# Reshaping a nanobody against a bacterial GNAT family N-acetyltransferase

The target was a bacterial GNAT family N-acetyltransferase, or possibly one domain of it: MREGPPQEEQAAADAPALETRVDQRLCYSLSFFARGELVGRAQLHFHDQRTVDIVDLFVVPERRGRGLGKAILRHCLTVARTLGARVVTAHTAPANRPAYRLFLSLGFRPCQEEHHLELDLDRI

The starting binder was a nanobody (VHH): EVQLVESGGGVVQPGGSLRLSCVASRITIRGSVMAWYRQTPGNQRDWLATIFTDGDTYYADSVKGRFTVSRDNAKNTVYLQMNSLRPEDTALYYCRDFDDGYWGQGTLVTVSS

Backbone model:
Amino acid sequence: MREGPPQEEQAAADAPALETRVDQRLCYSLSFFARGELVGRAQLHFHDQRTVDIVDLFVVPERRGRGLGKAILRHCLTVARTLGARVVTAHTAPANRPAYRLFLSLGFRPCQEEHHLELDLDRI
Amino acid sequence: EVQLVESGGGVVQPGGSLRLSCVASRITIRGSVMAWYRQTPGNQRDWLATIFTDGDTYYADSVKGRFTVSRDNAKNTVYLQMNSLRPEDTALYYCRDFDDGYWGQGTLVTVSS
Repeated sequence: MREGPPQEEQAAADAPALETRVDQRLCYSLSFFARGELVGRAQLHFHDQRTVDIVDLFVVPERRGRGLGKAILRHCLTVARTLGARVVTAHTAPANRPAYRLFLSLGFRPCQEEHHLELDLDRI
Repeated sequence: EVQLVESGGGVVQPGGSLRLSCVASRITIRGSVMAWYRQTPGNQRDWLATIFTDGDTYYADSVKGRFTVSRDNAKNTVYLQMNSLRPEDTALYYCRDFDDGYWGQGTLVTVSS
């Protein structure tokens, strides 16, 4: 614990010494293009250096049902691995069966919490 | 109140087979995504398999090729066929309604070497 010299906020001997710790968390936005046209989006939200949450995975409606969502998710996983992640998490509502099926198809495991899925990148 | 009742657990030798059943009441599984989990003491429940309403299935790597999940909507029942059982498959096995998150009470499988 650092005992600092008197400053404007610490001018009196009775003032408590404060320590500030600042943490940053990275958020990456991914846009996916085929032949120059946007086909999908996703975000990667790092909770720490090893754990990333996939958020807002999106495939443009006219491209759905053609395997593009799986390809986009694979690219997300490749980017996550390259950025140092070991665990990837995702959350999906129970009614969102296409998303649930998509995550399972790439090896995500449903957790005990029903909305939470995770993938250990070292096991694929 | 929804109930999921697992049965078919028991003691079996390594290499043996068991078929687990999960009978649902007060829901119709025809429209439900159903899953199997297992739990060892002191650990969280581990996901094993999911079966969709169209019959499509997904498995954890640890059981792929050995376990088969199936459904019989007329009997409101989900099955887990377990083949080539190993001592590490010893656990309490749970059925789950993924859509609403209901759990059964579990059925014990013991694989004794």

The site of interest lay toward the target's C-terminus. It included helical residues such as R97, Y100, R101, L104 and S105, along with loop residues P94, A95 and R109 through E114. Numbering runs sequentially along each chain and follows no antibody scheme.

All structures and binding effects here were computed, so they are plausible estimates and not measurements. Each variant was built from the best design so far, called the parent, and compared with it.

## Across the three CDRs

The first variant, Y58L in CDR2, was predicted to weaken binding. Leucine kept the position hydrophobic but gave up the aromatic ring and its hydroxyl. Neither the starting design nor the variant could be placed reliably on the target, so no contact explained the result. The starting design remained the parent.

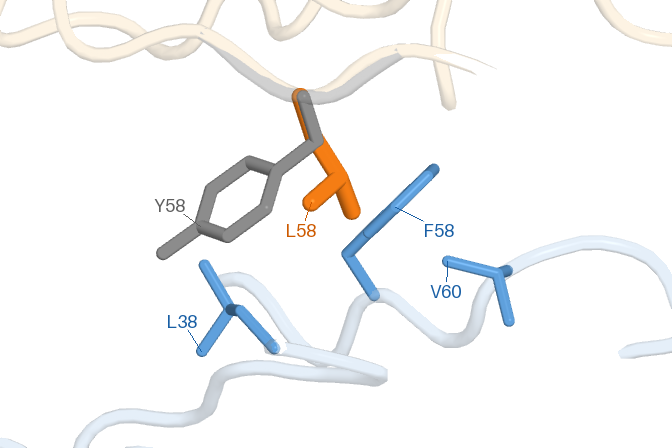
Y58L near target L38, F58 and V60, with the parent laid onto the variant's pose, the old side chain in gray, the new one in orange and target residues in blue. In every panel, a dashed line is a polar contact in that particular model; the text follows the consensus of the predictions, so the two can differ.

With F52I, also in CDR2, computed binding went down. A branched aliphatic side chain took the place of a flat ring. Shape may therefore have mattered beyond hydrophobicity, though the binder's position was too uncertain to confirm this. F52 was retained.

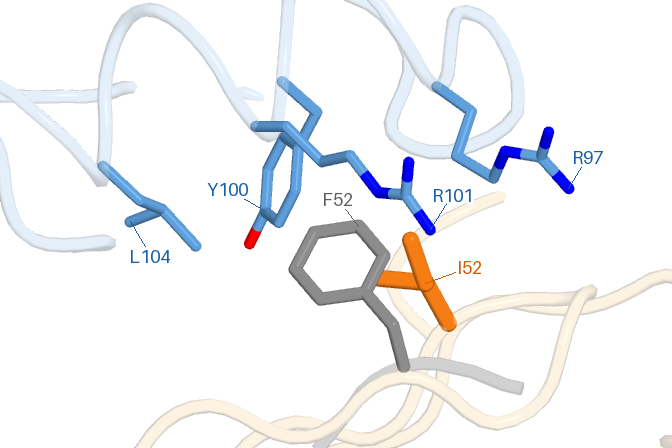
F52I with target R97, Y100, R101 and L104.

The CDR3 replacement D99L was computed to be unfavorable and was dropped. It exchanged a negative charge for a nonpolar group of similar size, and the binding geometry stayed unresolved.

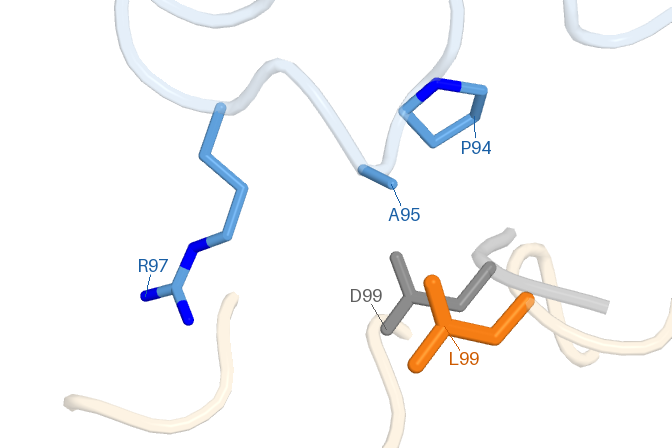
D99L with target P94, A95 and R97.

T50R/Y58M was disfavored by the calculation. CDR2 gained a long, positive side chain at one position and traded a ring for flexible methionine at the other. With no dependable model of the complex, the loss could not be assigned to either replacement, and both were discarded.

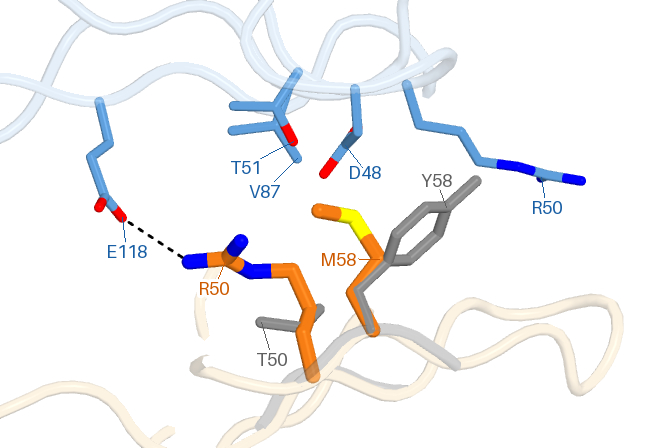
T50R/Y58M near target D48, R50, T51, V87 and E118, with the parent laid onto the variant's pose.

For G31F/F52Y, predicted binding was reduced. The pair put a bulky ring in place of a CDR1 glycine and added a hydroxyl to the CDR2 phenylalanine. The extra aromatic surface did not settle the binder on any site, and the parent stayed as it was.

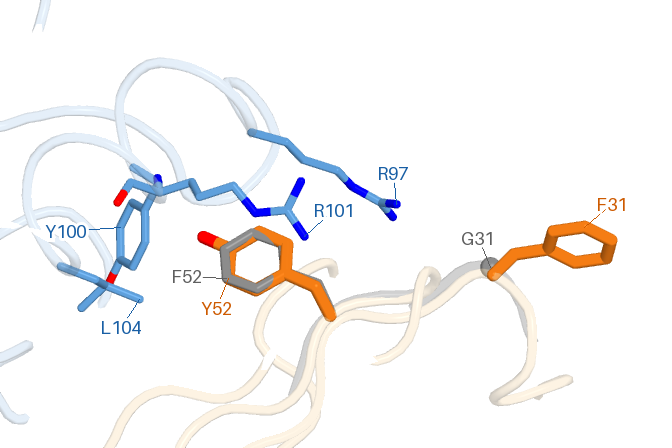
G31F/F52Y with target R97, Y100, R101 and L104.

T50N was predicted to weaken binding and was set aside. Asparagine offered CDR2 an amide in place of threonine's methyl and hydroxyl groups, but the modelled placement was too doubtful to show what either residue touched.

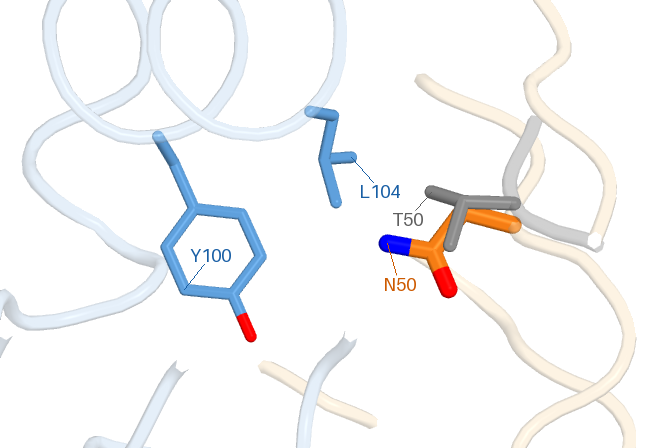
T50N with target Y100 and L104.

Computed binding went down with D99S, which also lacked a trustworthy pose. Both a nonpolar and a small polar residue had now fared worse than aspartate at this CDR3 position, suggesting that the carboxylate itself was useful. D99 stayed.

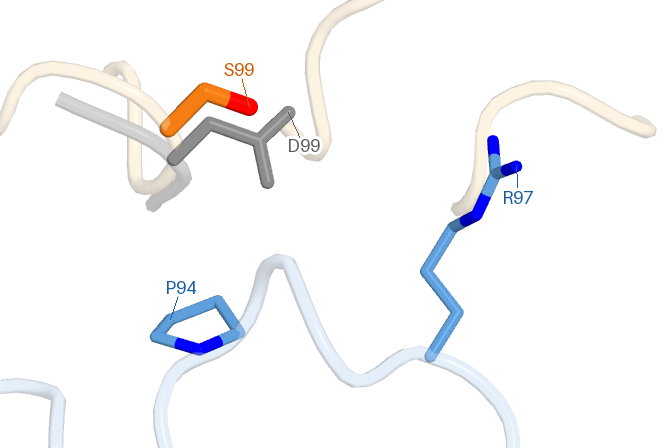
D99S with target P94 and R97.

The pair T50W/G101Y was computed to be unfavorable. It introduced large aromatics into CDR2 and CDR3 and removed a glycine, whose backbone can bend in ways that others cannot. Crowding or loop strain was conceivable, but the complex was too poorly defined to tell. Neither replacement was kept.

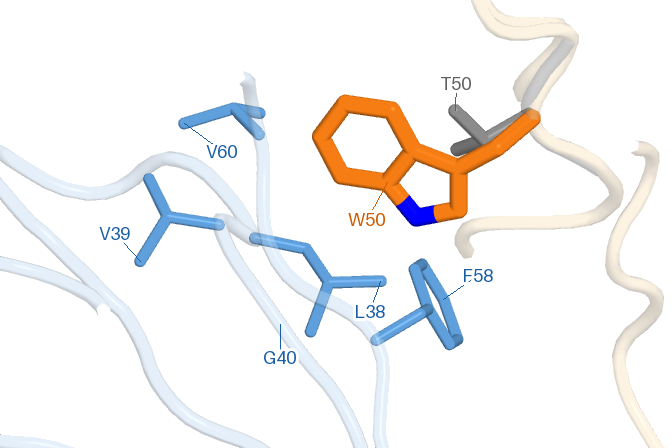
T50W near target L38, V39, G40, F58 and V60, with the parent laid onto the variant's pose.

G31Y alone was disfavored by the calculation. Like the earlier variant containing G31F, it put a ring into CDR1 without producing a credible binding mode, so aromatic bulk seemed of little use here. The starting design was still the parent.

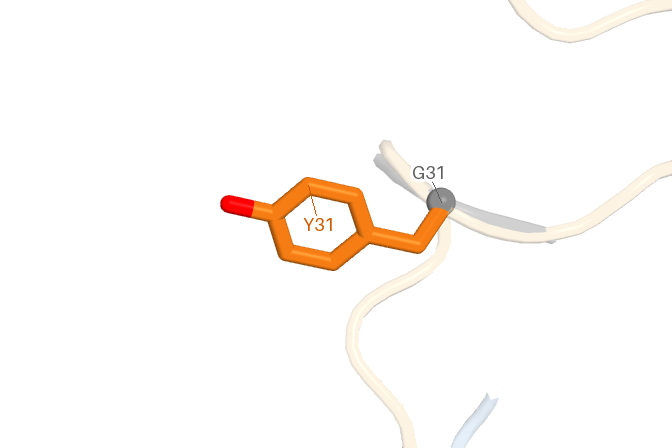
G31Y, with the parent laid onto the variant's pose and no target residue close enough to draw.

Predicted binding was reduced for D54W/R96H. This variant replaced a CDR2 acid with a large indole and a CDR3 arginine with a shorter, mostly neutral histidine. Its contacts could not be established, nor the two effects separated, and it was not carried forward.

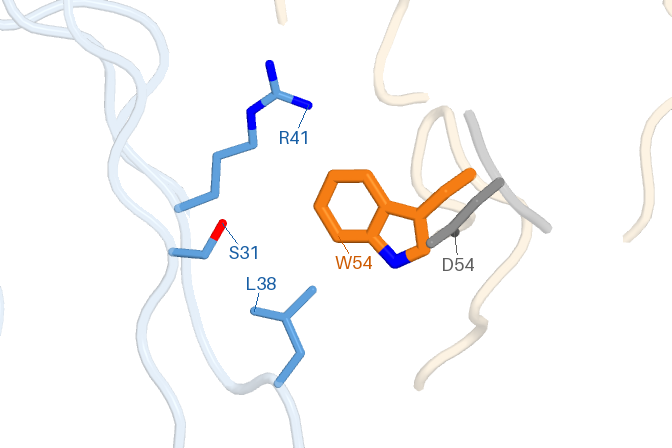
D54W near target S31, L38 and R41, with the parent laid onto the variant's pose.

G31D/S32K was predicted to strengthen binding greatly and became the parent. With these neighboring, opposite charges in CDR1, the nanobody took up a well-defined position for the first time. Binder D31 formed a hydrogen bond through its backbone to target R97, while K32 had no consistent partner on the target.

An acid near an arginine was electrostatically reasonable, and might have suited position 31 better than the rings tried earlier. However, a backbone hydrogen bond does not require aspartate, and the pair could also have acted by reshaping the loop. Neither replacement was tested alone, so the credit belonged to both together.

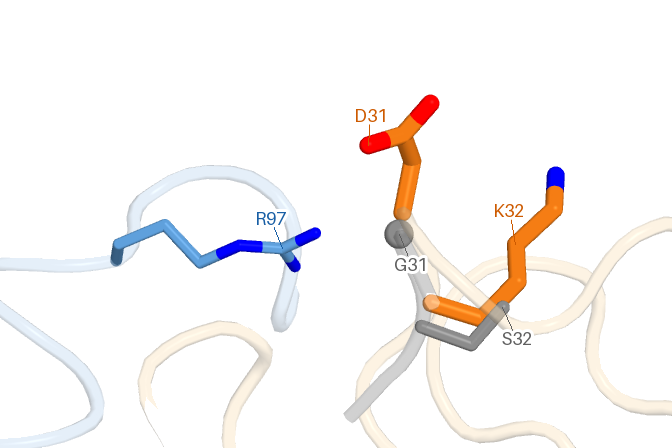
G31D/S32K with target R97.

## CDR3 and the target loops

With F98R, computed binding went up, and the variant became the parent. Binder F98 had rested against target P94, Y100 and P110. Arginine kept the contact with P94 and formed hydrogen bonds to Y100 and the backbone of E114. Elsewhere, binder F52 gained packing against target Y100, while binder W47 lost its contact with target L104.

Arginine combines a hydrocarbon stem with a tip rich in hydrogen-bond donors. That probably suited a spot where a proline ring lay close to accessible loop backbone.

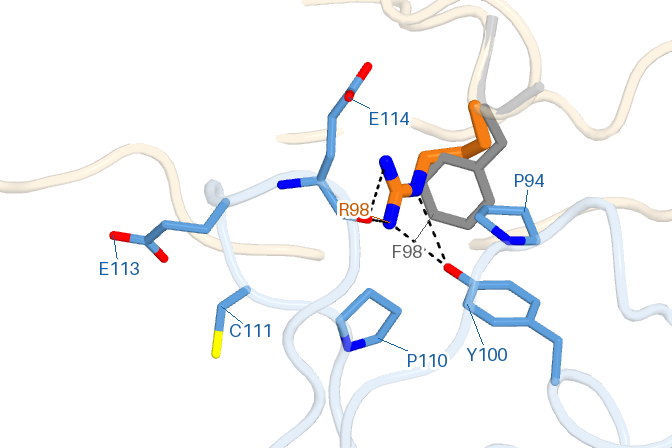
F98R with target P94, Y100, P110, C111, E113 and E114.

## Around the target helix

F52E was computed to be strongly unfavorable and was rejected. In the parent, this CDR2 ring lay against target R97, Y100, R101 and L104, which formed one face of a helix. With glutamate, the binder no longer had a reliable pose.

Two nearby arginines might seem to invite an acid. Their stems, however, together with the tyrosine and leucine, offered a largely nonpolar surface that a phenyl ring presumably covered much better. The earlier F52I result was consistent with a need for that flat shape.

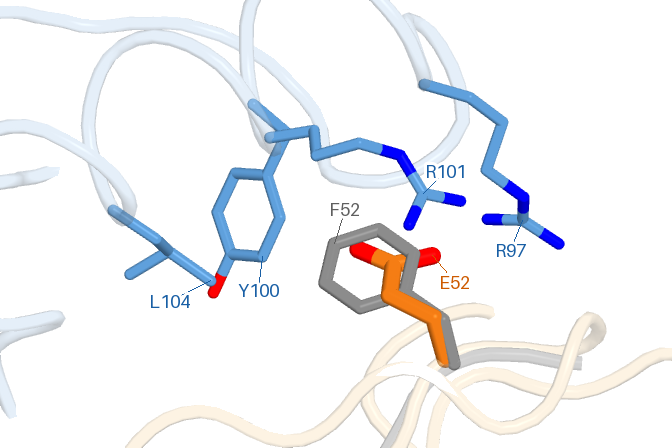
F52E with target R97, Y100, R101 and L104, the variant laid onto the parent's pose.

R30S/T53S was favored by the calculation, and both serines were carried forward. Position 30 in CDR1 made no persistent contact before or after. In CDR2, T53 had only grazed target R97, and S53 had no regular contact at all. Meanwhile, the binder's framework residue Y37 gained a hydrogen bond to the backbone of target P110.

The contacts at the replaced positions did not explain the gain. Smaller side chains may have let the binder settle differently, or removing a positive charge may have helped against an arginine-rich site.

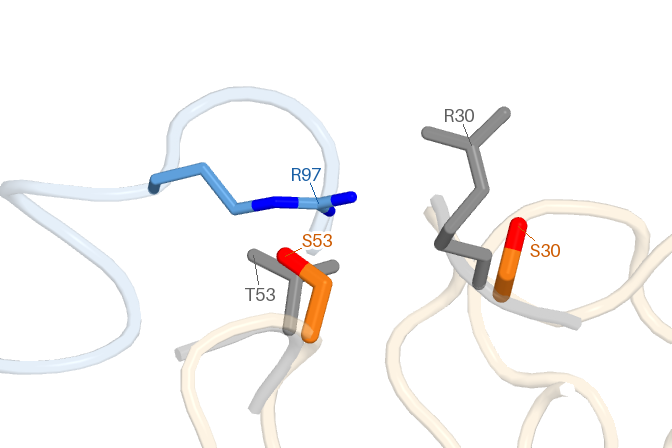
R30S/T53S with target R97.

## The base of CDR3

Predicted binding was improved by R96S, which became the parent. Binder R96 had donated a hydrogen bond to the backbone of target Q112, whereas serine made no lasting contact. Its neighbors adjusted. Binder R98 took over the bond to the Q112 backbone and packed against target E114, giving up its hydrogen bond to target Y100. Binder Y37 also came to lie against target C111.

One reading was that two nearby arginines had crowded or repelled each other, and that removing one let the other fit the target loop more closely. A residue that makes a hydrogen bond is not necessarily the best occupant of its position.

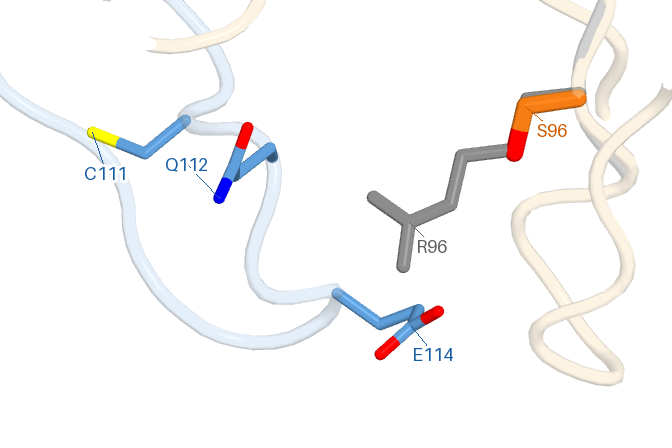
R96S with target C111, Q112 and E114.

## CDR2 and target R101

D56E left predicted binding essentially unchanged, so the parent kept D56. Both acids formed a salt bridge with target R101. The pairing apparently tolerated an extra methylene group without benefiting from the longer reach.

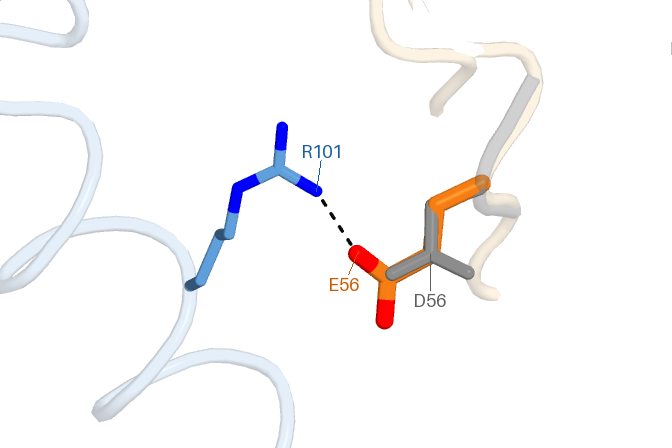
D56E with target R101.

Computed binding went down sharply with K32R/D54S, and the pair was discarded. At binder position 32 in CDR1, lysine and arginine alike only brushed target R97. At position 54, a salt bridge to target R101 gave way to a hydrogen bond from neutral serine. Losing the charge pair was the likelier cause, although a contribution from K32R could not be excluded.

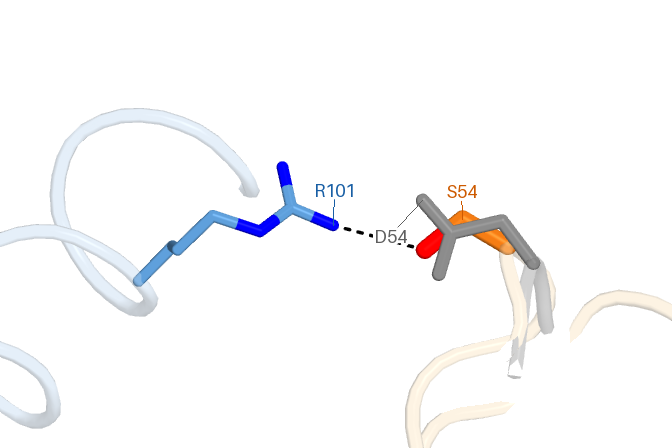
D54S with target R101.

F52W/D54E was strongly disfavored by the calculation, leaving the parent in place. F52 had covered the target helix and D54 had paired with target R101, but the binder shifted and neither new residue held a stable contact. Binder V33 also lost its packing against target R97, and binder Y37 lost both its hydrogen bond to the target P110 backbone and its contact with C111.

Each replacement preserved a chemical class while adding size. The fit against the helix may have been too close to accept that, though the variant did not reveal which enlargement mattered.

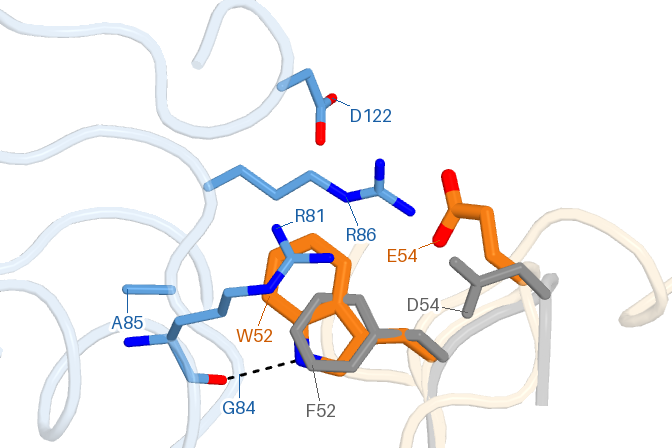
F52W/D54E near target R81, G84, A85, R86 and D122, with the parent laid onto the variant's pose.

## The whole interface

The best design carried R30S/G31D/S32K/T53S/R96S/F98R. It had a confidently modelled interface, and its predicted binding was greatly improved over the start.

Its sequence was: EVQLVESGGGVVQPGGSLRLSCVASRITISDKVMAWYRQTPGNQRDWLATIFSDGDTYYADSVKGRFTVSRDNAKNTVYLQMNSLRPEDTALYYCSDRDDGYWGQGTLVTVSS

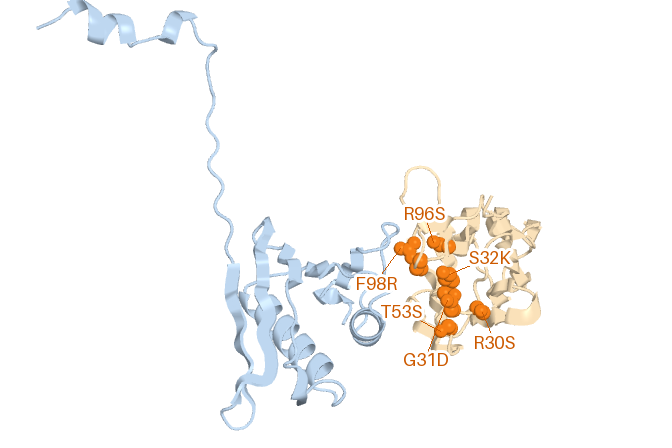
The final complex, with the target in pale blue, the binder in pale orange and side chains that differ from the start as orange spheres.

On the target helix, the predictions favored a nonpolar center bordered by acids. Binder F52 lay across target R97, Y100, R101 and L104, supported by V33 against R97, T50 against L104, and Y58 against L104 and S105. Around them, binder D54 and D56 formed salt bridges with target R101, and binder D99 formed one with target R97. The backbone of binder D31, introduced together with K32, also bonded to R97.

Along the target loops, the predictions favored backbone hydrogen bonds combined with packing. Binder R98 lay against target P94 and E114 and bonded to the backbone of C111 and Q112, and the design fared better with serine than with a second arginine at binder position 96. The nanobody framework contributed too: Y37 bonded to the backbone of target P110 and C111, D46 paired with target R109, W47 contacted target L104, R109 and P110, and R45 and W103 both met target Q112.

The calculations argued against replacing F52, removing the charge at D54 or D99, enlarging positions 52 and 54 together, or putting an aromatic at 31. Replacements at T50 and Y58 were also disfavored. Several of these cautions rested on paired replacements or uncertain poses. Overall, the predictions favored a binder with phenylalanine at 52, aspartates at 54 and 99, either acid at 56, the D31/K32 pair, arginine at 98, and small serines at 30, 53 and 96.